Researcher: This site asks a binder to cover an exposed tryptophan while accommodating the charged side chains and loop backbone around it. The target is a DUF6922 domain-containing protein from Candidatus Beckwithbacteria.

Target sequence: MIPKHLPKKFYKFFWDTPLEQLNLDTHRRYVAERLLENGNVESVVWLKKTFGKDFIIGIVKTSRSISRKTANFFHNIYNIPKEEILCFQEDFRQKHRQIWID

Starting nanobody: QVQLQESGGGLVQAGGSLRLSCAASEHIRGVYANGWFRQAPGKEREFVAAIRVSNGNTYYADSVKGRFTISRDNAKRTQYLQMSSLKPEDTAVYYCAASARRSSGGFGPGPVYWGQGTQVTVSS

Computed backbone of the complex, before any changes:
């Protein structure tokens, strides 16, 4: 069951988020990316308990918002093949460097 | 152009107090949170404190809870960090920040405005 509210002890990781607009179900990807990148061990344990390990692995594989440092950490913990992680792929790095505008 | 500027940093003995101030050069539309961060040499910038505009709720890093207090004064466009019971481990460059609503709407953080930083050094 997905709780209605983020635990207050994690609010500091969302200081710049309009929490009154936060829905843990709808915005689960945003919550996960923020906690994987900026959270602590307790917040990652909470993510796993709330959304499941497979959800976390999916975020790590596909997120454009987590750092390589974070991706590498979870690659090691969950034994995720590096070739399955978007932010380690050569094509992603090339595109990411070239863009961005607008 | 909006600028945030910290003041009040300096050298202080362990156990002492300092009050940091952060003033905005002009009104920032849609600010909903103010924050303080710090960065010690060789370390990543870390969260210290935040206050939400709408309800005044405050949040603190565990390492400073009970010792630091964040506040704001809308009329002066200024936010403050009162630091007490300072420890050598609090030595860092302190940055203020303001988070504003997205201009496009939708969910997520909008732009974050950062100050230039002020040095706080706590001697043993």
């Amino acid at each position: 069951m997905i709780p209605k509210h983020l635990p207050k002890k994690f609010y500091k990781f969302f200081w710049d988020t309009p929490l009154e607009q936060l829905n843990l179900d709808t915005h689960r990807r945003y919550v996960a990316e923020r906690l994987l990148e900026n959270g602590n061990v307790e917040s990652v344990v909470w993510l796993k308990k709330t959304f499941g390990k497979d959800f976390i692995i999916g975020i790590v594989k596909t997120s454009r918002s987590i750092s390589r440092k974070t991706a590498n950490f979870f690659h090691n913990i969950y034994n995720i093949p590096k070739e399955e992680i978007l932010c380690f792929q050569e094509d992603f790095r090339q595109k990411h460097r070239q863009i961005w505008i607008d | 152009q909006v600028q945030l500027q910290e003041s009040g940093g300096g050298l202080v003995q362990a156990g002492g107090s300092l009050r940091l101030s952060c003033a905005a050069s002009e009104h920032i539309r849609g600010v909903y949170a103010n924050g303080w961060f710090r960065q010690a040499p060789g370390k990543e910038r870390e969260f210290v404190a935040a206050i939400r505009v709408s309800n005044g709720n405050t949040y603190y890093a565990d390492s400073v809870k009970g010792r630091f207090t964040i506040s704001r004064d809308n009329a002066k466009r200024t936010q403050y960090l009162q630091m007490s019971s300072l420890k050598p481990e609090d030595t860092a460059v302190y940055y203020c920040a303001a988070s504003a609503r997205r201009s496009s709407g939708g969910f997520g953080p909008g732009p974050v405005y950062w100050g230039q930083g002020t040095q706080v050094t706590v001697s043993s």

Modeller: All structures and outcomes here are computed, and none is measured. Numbering runs sequentially along each chain, with no antibody scheme. The target's Trp15 initially lies against the binder's Ala33, Phe37, Phe47, Ala50, Ala97, Ser99 and Val112.

Researcher: The binder's Ser99, in CDR3, touches the target's Trp15 and Asp16. What does Ser99Glu do?

Modeller: It is predicted to diminish binding sharply, and no reliable pose emerges. Glutamate probably crowds the tryptophan and brings negative charge too close to Asp16.

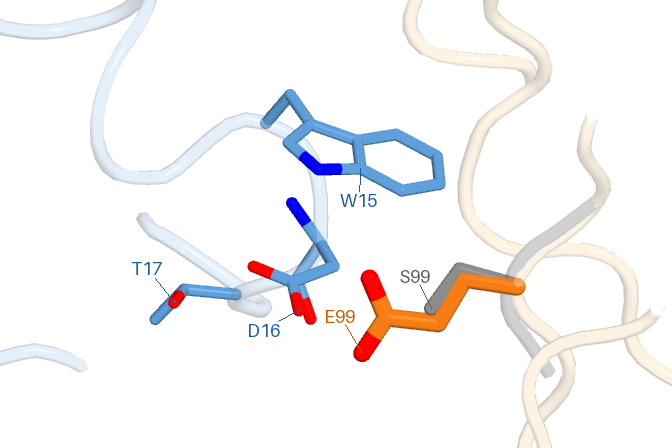
Ser99Glu laid onto the earlier pose near Trp15, Asp16 and Thr17, with the old side chain gray, the new one orange and target residues blue. Each close-up shows one of several predicted models, with close polar atoms joined by dashes; the text follows the consensus of the predictions, so the two can differ.

Researcher: And Ala33Ser/Gly35Leu/Arg52Pro? In CDR1, Ala33 rests on the target's Trp15 and Gly35 grazes it. Arg52, in CDR2, hydrogen-bonds to the backbone of Trp15 and Thr17, touches Leu19 and pairs with Glu20.

Modeller: This candidate comes out far behind in the prediction, without a dependable pose. Proline cannot supply arginine's hydrogen bonds and leucine may crowd Trp15, but the effects cannot be separated.

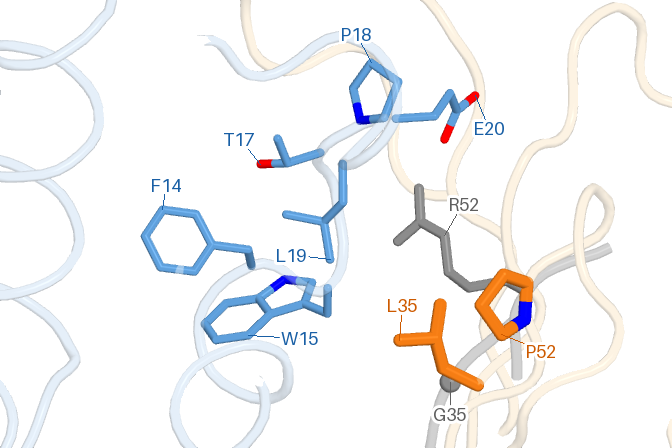
Arg52Pro and Gly35Leu beside the target's stretch from Phe14 to Glu20.

Researcher: What about Ser99Ala, again at the serine against the target's Trp15 and Asp16?

Modeller: Predicted binding is essentially unchanged, so we keep the starting sequence. Alanine touches the same residues, suggesting that small size matters more here than the hydroxyl.

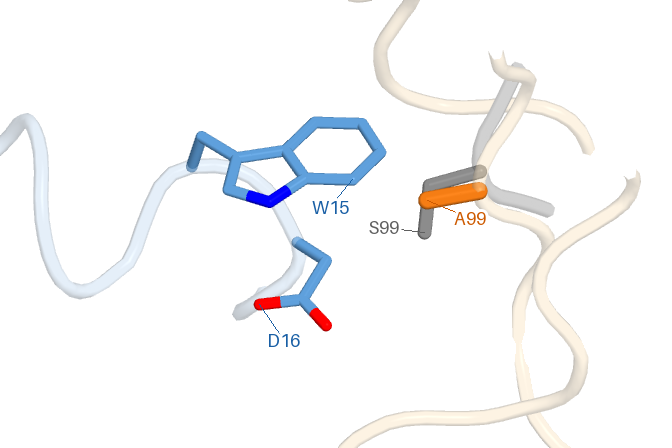
Ser99Ala with the target's Trp15 and Asp16.

Researcher: Tyr32, in CDR1, lies against the target's Asp16, Thr17 and Pro18 and hydrogen-bonds to the Asp16 backbone. How does Tyr32Ile fare?

Modeller: It is predicted to boost binding and becomes the working design. Isoleucine retains only the Pro18 contact. A compact hydrophobic group may suit the proline ring, though the contacts alone do not explain the gain.

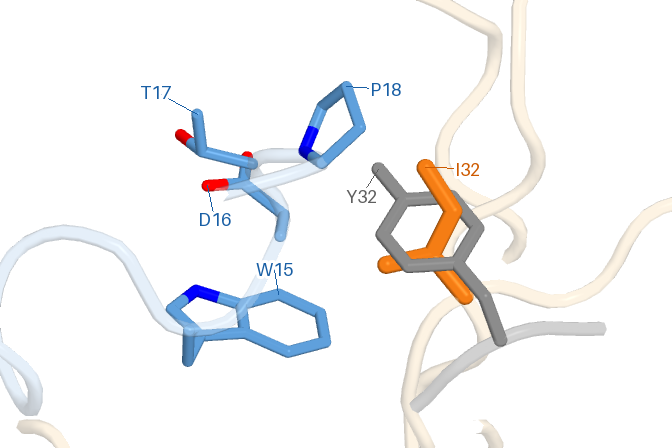
Tyr32Ile beside the target's Trp15, Asp16, Thr17 and Pro18.

Researcher: Tyr59, in CDR2, leans on the target's Tyr11 and Lys12. What happens with Tyr59Arg?

Modeller: The prediction puts it well behind the working design. The pose moves, and Arg59 hydrogen-bonds to the backbone of the target's Phe14 and Thr17. The binder's Arg52 gains a salt bridge to Glu20 but loses its bond to Phe14, while Ile32 leaves Pro18. A positive side chain may be unwelcome beside Lys12.

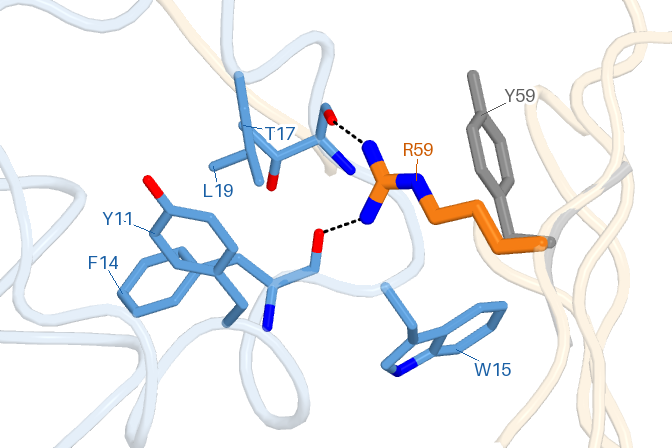
Tyr59Arg, with the old binder laid onto the new pose, near the target's Tyr11, Phe14, Trp15, Thr17 and Leu19.

Researcher: Gly108, in CDR3, has no lasting contact with the target. What does Gly108Met do?

Modeller: It is predicted to diminish binding and is set aside. Methionine finds no stable partner either. The binder's Pro109 gains contact with the target's Tyr30, while Arg52 loses its bond to the Phe14 backbone. The cause is unclear.

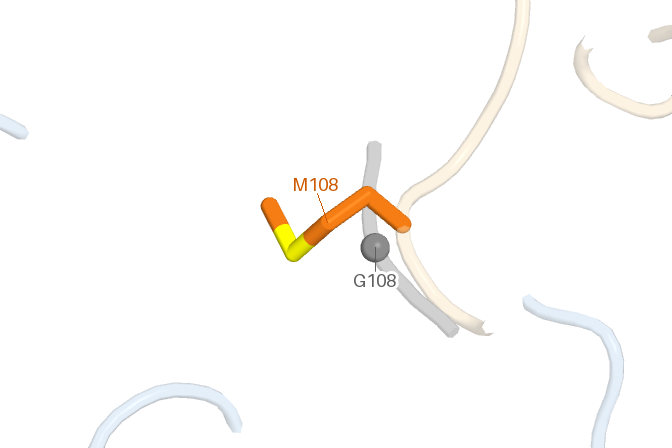
Gly108Met, with no target residue close enough to be drawn.

Researcher: And Tyr59Gly, removing the ring that meets the target's Tyr11 and Lys12?

Modeller: Predicted binding falls steeply. Glycine makes no steady contact, and the binder's Arg52 and Ser99 lose hydrogen bonds to the backbone of Trp15 and Asp16, respectively. A side chain here probably helps seat the binder.

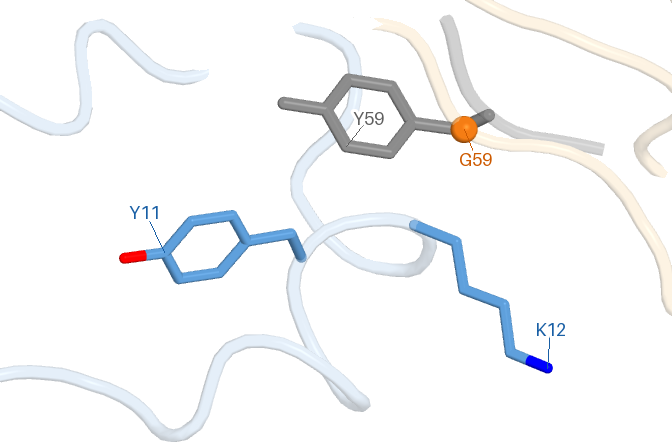
Tyr59Gly with the target's Tyr11 and Lys12.

Researcher: Consider Tyr59Phe/Gly106Ala/Phe107Asn. Tyr59 touches the target's Tyr11 and Lys12. In CDR3, Gly106 brushes Gln21, and Phe107 nestles among Thr17, Pro18, Gln21, Leu22, His27 and Tyr30.

Modeller: The candidate lands far behind in the prediction, with no trustworthy pose. Replacing a broad ring with small, polar asparagine is a plausible cause, although either accompanying mutation could contribute.

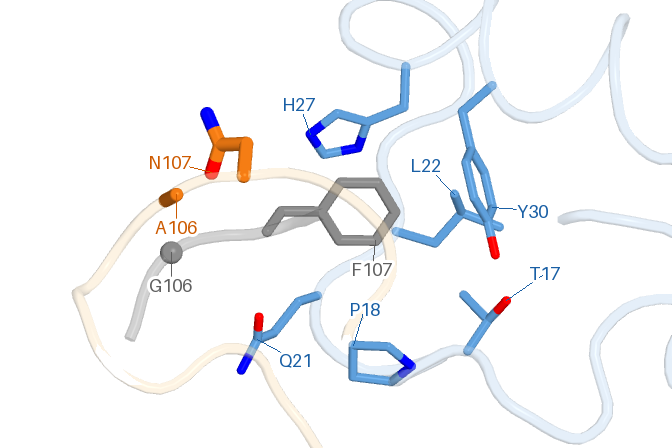
Phe107Asn and Gly106Ala laid onto the earlier pose near the target's Thr17, Pro18, Gln21, Leu22, His27 and Tyr30.

Researcher: What about Ala33Ser alone, where alanine sits against the target's Trp15?

Modeller: It comes out ahead in the prediction and joins Ile32 in the working design. Serine keeps the packing and hydrogen-bonds to the Trp15 backbone, while the binder's Arg52 gives up its own bond there. Ile32 also reaches the target's Asp16. Serine probably helps by offering a hydroxyl with little added bulk.

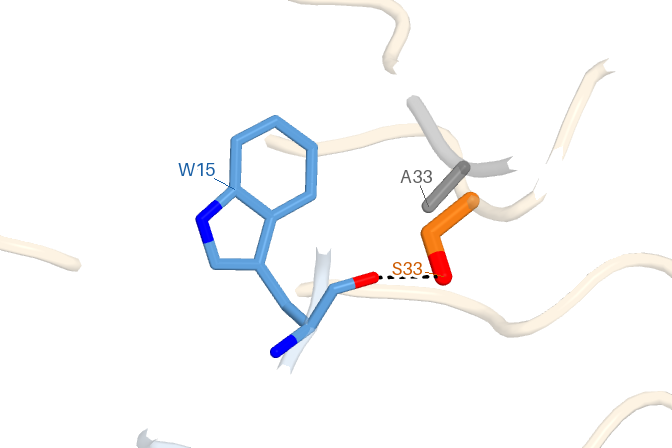
Ala33Ser with the target's Trp15.

Researcher: Phe107 now touches the target's Thr17, Gln21, Leu22, His27 and Tyr30. How does Phe107Tyr compare?

Modeller: It is predicted to diminish binding greatly. The pose shifts, leaving tyrosine against only His27 and Tyr30. Its hydroxyl may be hard to accommodate with the loop as it stands.

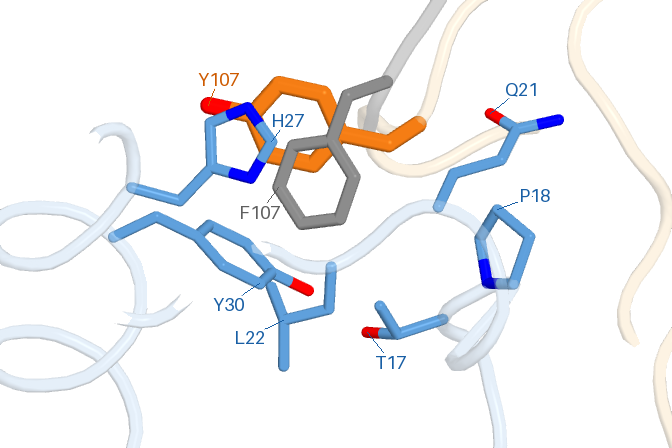
Phe107Tyr among the target's Thr17, Pro18, Gln21, Leu22, His27 and Tyr30.

Researcher: Take Ser33His/Gly35Met/Ser99Lys. All these positions border the target's Trp15, Gly35 only faintly. Ser33 bonds to its backbone, and Ser99 to that of Asp16.

Modeller: This falls a long way behind in the prediction, and no convincing pose forms. Together, the larger side chains probably overfill the space for Trp15, though none can be singled out.

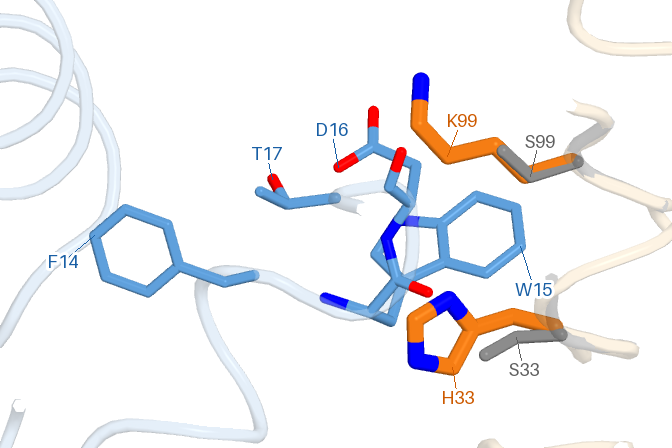
Ser99Lys and Ser33His laid onto the earlier pose near the target's Phe14, Trp15, Asp16 and Thr17.

Researcher: And Ser33Glu/Arg52Ile/Gly108Val? Ser33 holds the target's Trp15, Arg52 bonds to the backbone of Phe14 and Thr17 and touches Leu19, and Gly108 skims Pro18.

Modeller: Predicted binding drops heavily, again without a reliable pose. Glutamate puts charge beside Trp15, isoleucine lacks arginine's hydrogen-bond donors, and valine restricts the loop. Any of these could matter.

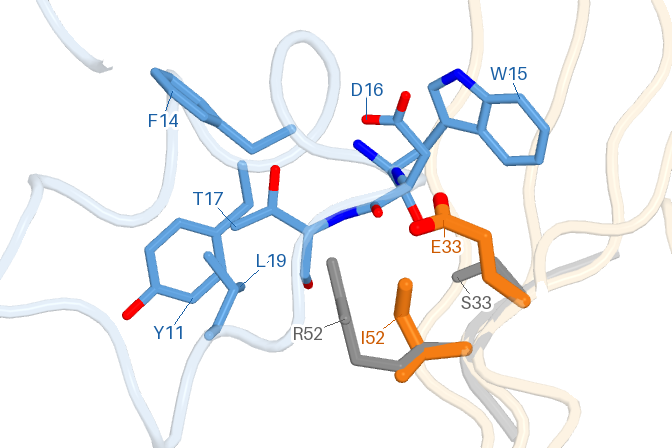
Ser33Glu and Arg52Ile laid onto the earlier pose near the target's Tyr11, Phe14, Trp15, Asp16, Thr17 and Leu19.

Researcher: What does Tyr59Asp do to the contact with the target's Tyr11 and Lys12?

Modeller: It comes out level in the prediction, so the working design keeps tyrosine. Aspartate touches both residues, so a ring seems unnecessary. Its charge may suit Lys12, although no salt bridge appears.

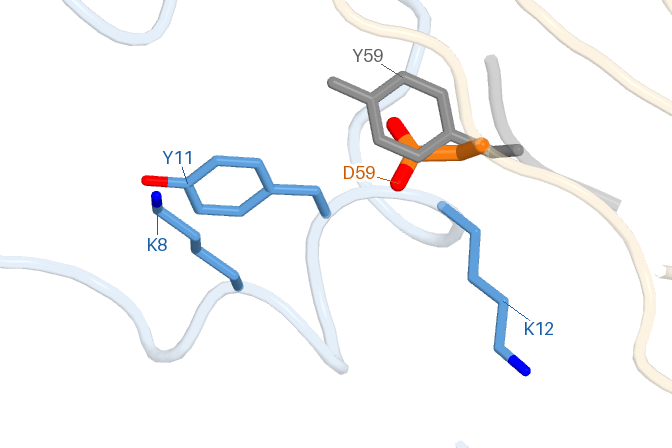
Tyr59Asp near the target's Lys8, Tyr11 and Lys12.

Researcher: How about Tyr59Asp/Phe107Tyr/Gly108Met? Tyr59 meets the target's Tyr11 and Lys12, Phe107 spans Thr17, Gln21, Leu22, His27 and Tyr30, and Gly108 lightly touches Pro18.

Modeller: Together they are predicted to boost binding, and all three enter the working design. Asp59 preserves the tyrosine's contacts, Tyr107 covers the target's Gln21, Leu22, His27 and Tyr30, and Met108 now rests on Tyr30. None helped alone, though methionine was tried before Ser33 was in place. The CDR3 neighbours may support each other's placement, but the credit belongs to the combination.

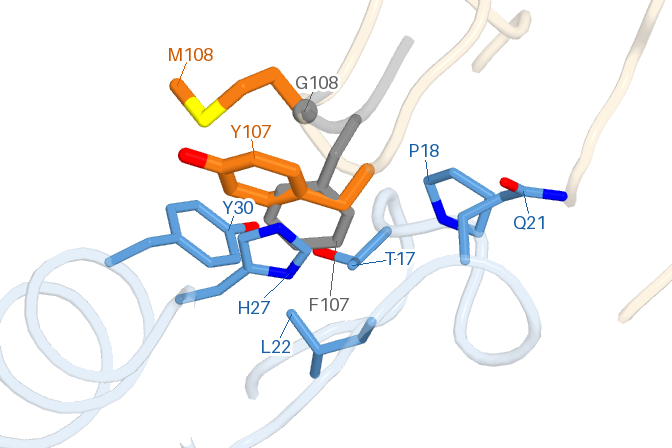
Phe107Tyr and Gly108Met with the target's Thr17, Pro18, Gln21, Leu22, His27 and Tyr30.

Researcher: Ala97, at the base of CDR3, touches the target's Trp15. What follows from Ala97Asp?

Modeller: The prediction shows a large loss of binding and no credible pose. Burying a carboxylate against the indole ring probably costs hydration without supplying a charged partner.

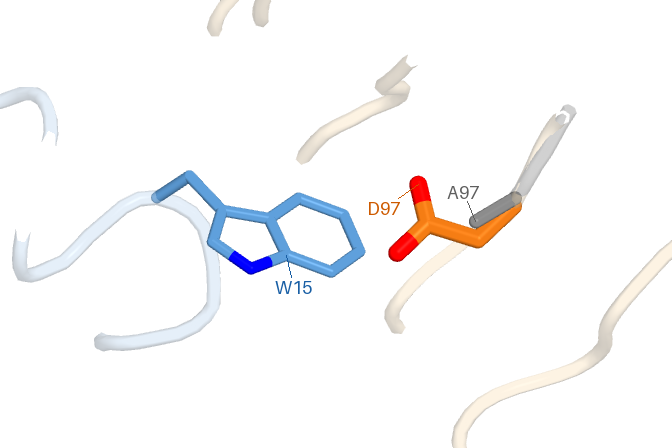
Ala97Asp laid onto the earlier pose beside the target's Trp15.

Researcher: Consider Arg52Lys/Asp59Tyr/Tyr107Pro. Arg52 engages the target's Phe14, Thr17 and Leu19, Asp59 meets Tyr11 and Lys12, and Tyr107 covers Gln21, Leu22, His27 and Tyr30.

Modeller: It trails far behind in the prediction. Lys52 and Tyr59 hold no steady contacts, Pro107 only grazes the target's Pro18, Gln21 and His27, and the binder's Ile32 loses Thr17. Tyrosine served at 59 earlier, so losing the arginine or the ring at 107 is the likelier cause.

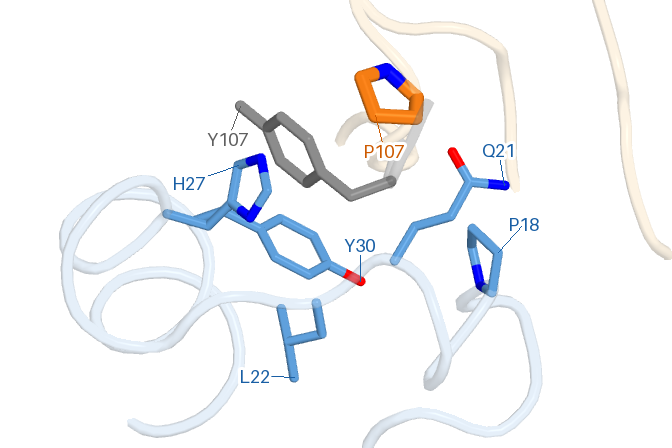
Tyr107Pro near the target's Pro18, Gln21, Leu22, His27 and Tyr30.

Researcher: Ser103, in CDR3, makes no regular target contact. What does Ser103Asp do?

Modeller: It is predicted to diminish binding substantially. Aspartate makes no steady contact either, yet the pose shifts. The binder's Met108 gains the target's Gln21 and His27, but Ile32 leaves Thr17 and Pro18, and Ser33 loses its bond to Trp15. The charge may reshape the loop, though the contacts do not establish why.

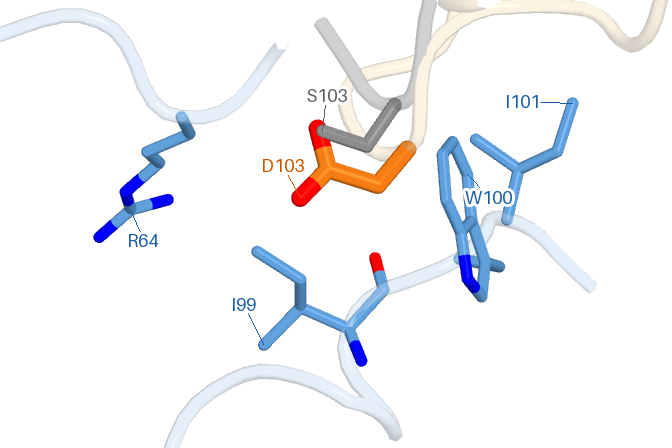
Ser103Asp, with the old binder laid onto the new pose, near the target's Arg64, Ile99, Trp100 and Ile101.

Researcher: Which design is best overall?

Modeller: The one carrying Tyr32Ile/Ala33Ser/Tyr59Asp/Phe107Tyr/Gly108Met comes out far ahead of the start in the prediction, with a confidently modelled interface.

Final sequence: QVQLQESGGGLVQAGGSLRLSCAASEHIRGVISNGWFRQAPGKEREFVAAIRVSNGNTDYADSVKGRFTISRDNAKRTQYLQMSSLKPEDTAVYYCAASARRSSGGYMPGPVYWGQGTQVTVSS

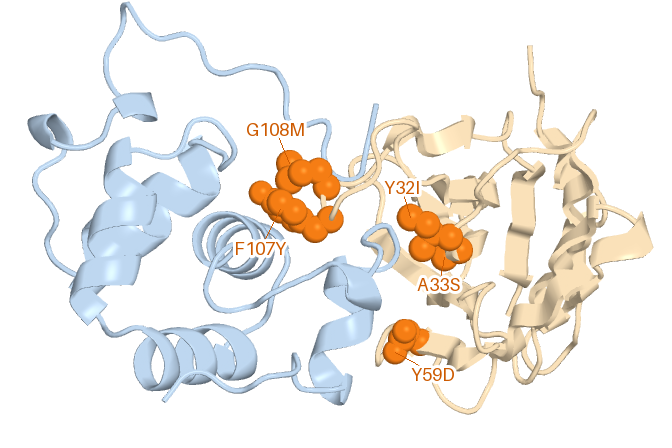
The whole final complex, with the target pale blue, the binder pale orange and side chains that differ from the start as orange spheres.

Researcher: What does this target want from a binder?

Modeller: The predictions favor a pocket for the target's Trp15, walled by the binder's Phe37, Phe47, Ala50 and Val112, with small, uncharged residues at 33, 97 and 99. Ser33, Arg52 and Ser99 hydrogen-bond to the target's loop backbone, and Ile32 covers its Thr17 and Pro18. Arg52 looks worth keeping, though it was only replaced alongside other mutations.

At the edges, the binder's Asp62 and Arg101 pair with the target's Lys12 and Glu20. Position 59 accepts tyrosine or aspartate against the target's Tyr11 and Lys12. The patch around its His27 and Tyr30 suits an aromatic ring at 107, with tyrosine favored only in the company of Met108 and Asp59.

The predictions argue against bulk or charge in the tryptophan pocket, arginine or glycine at 59, and aspartate at 103.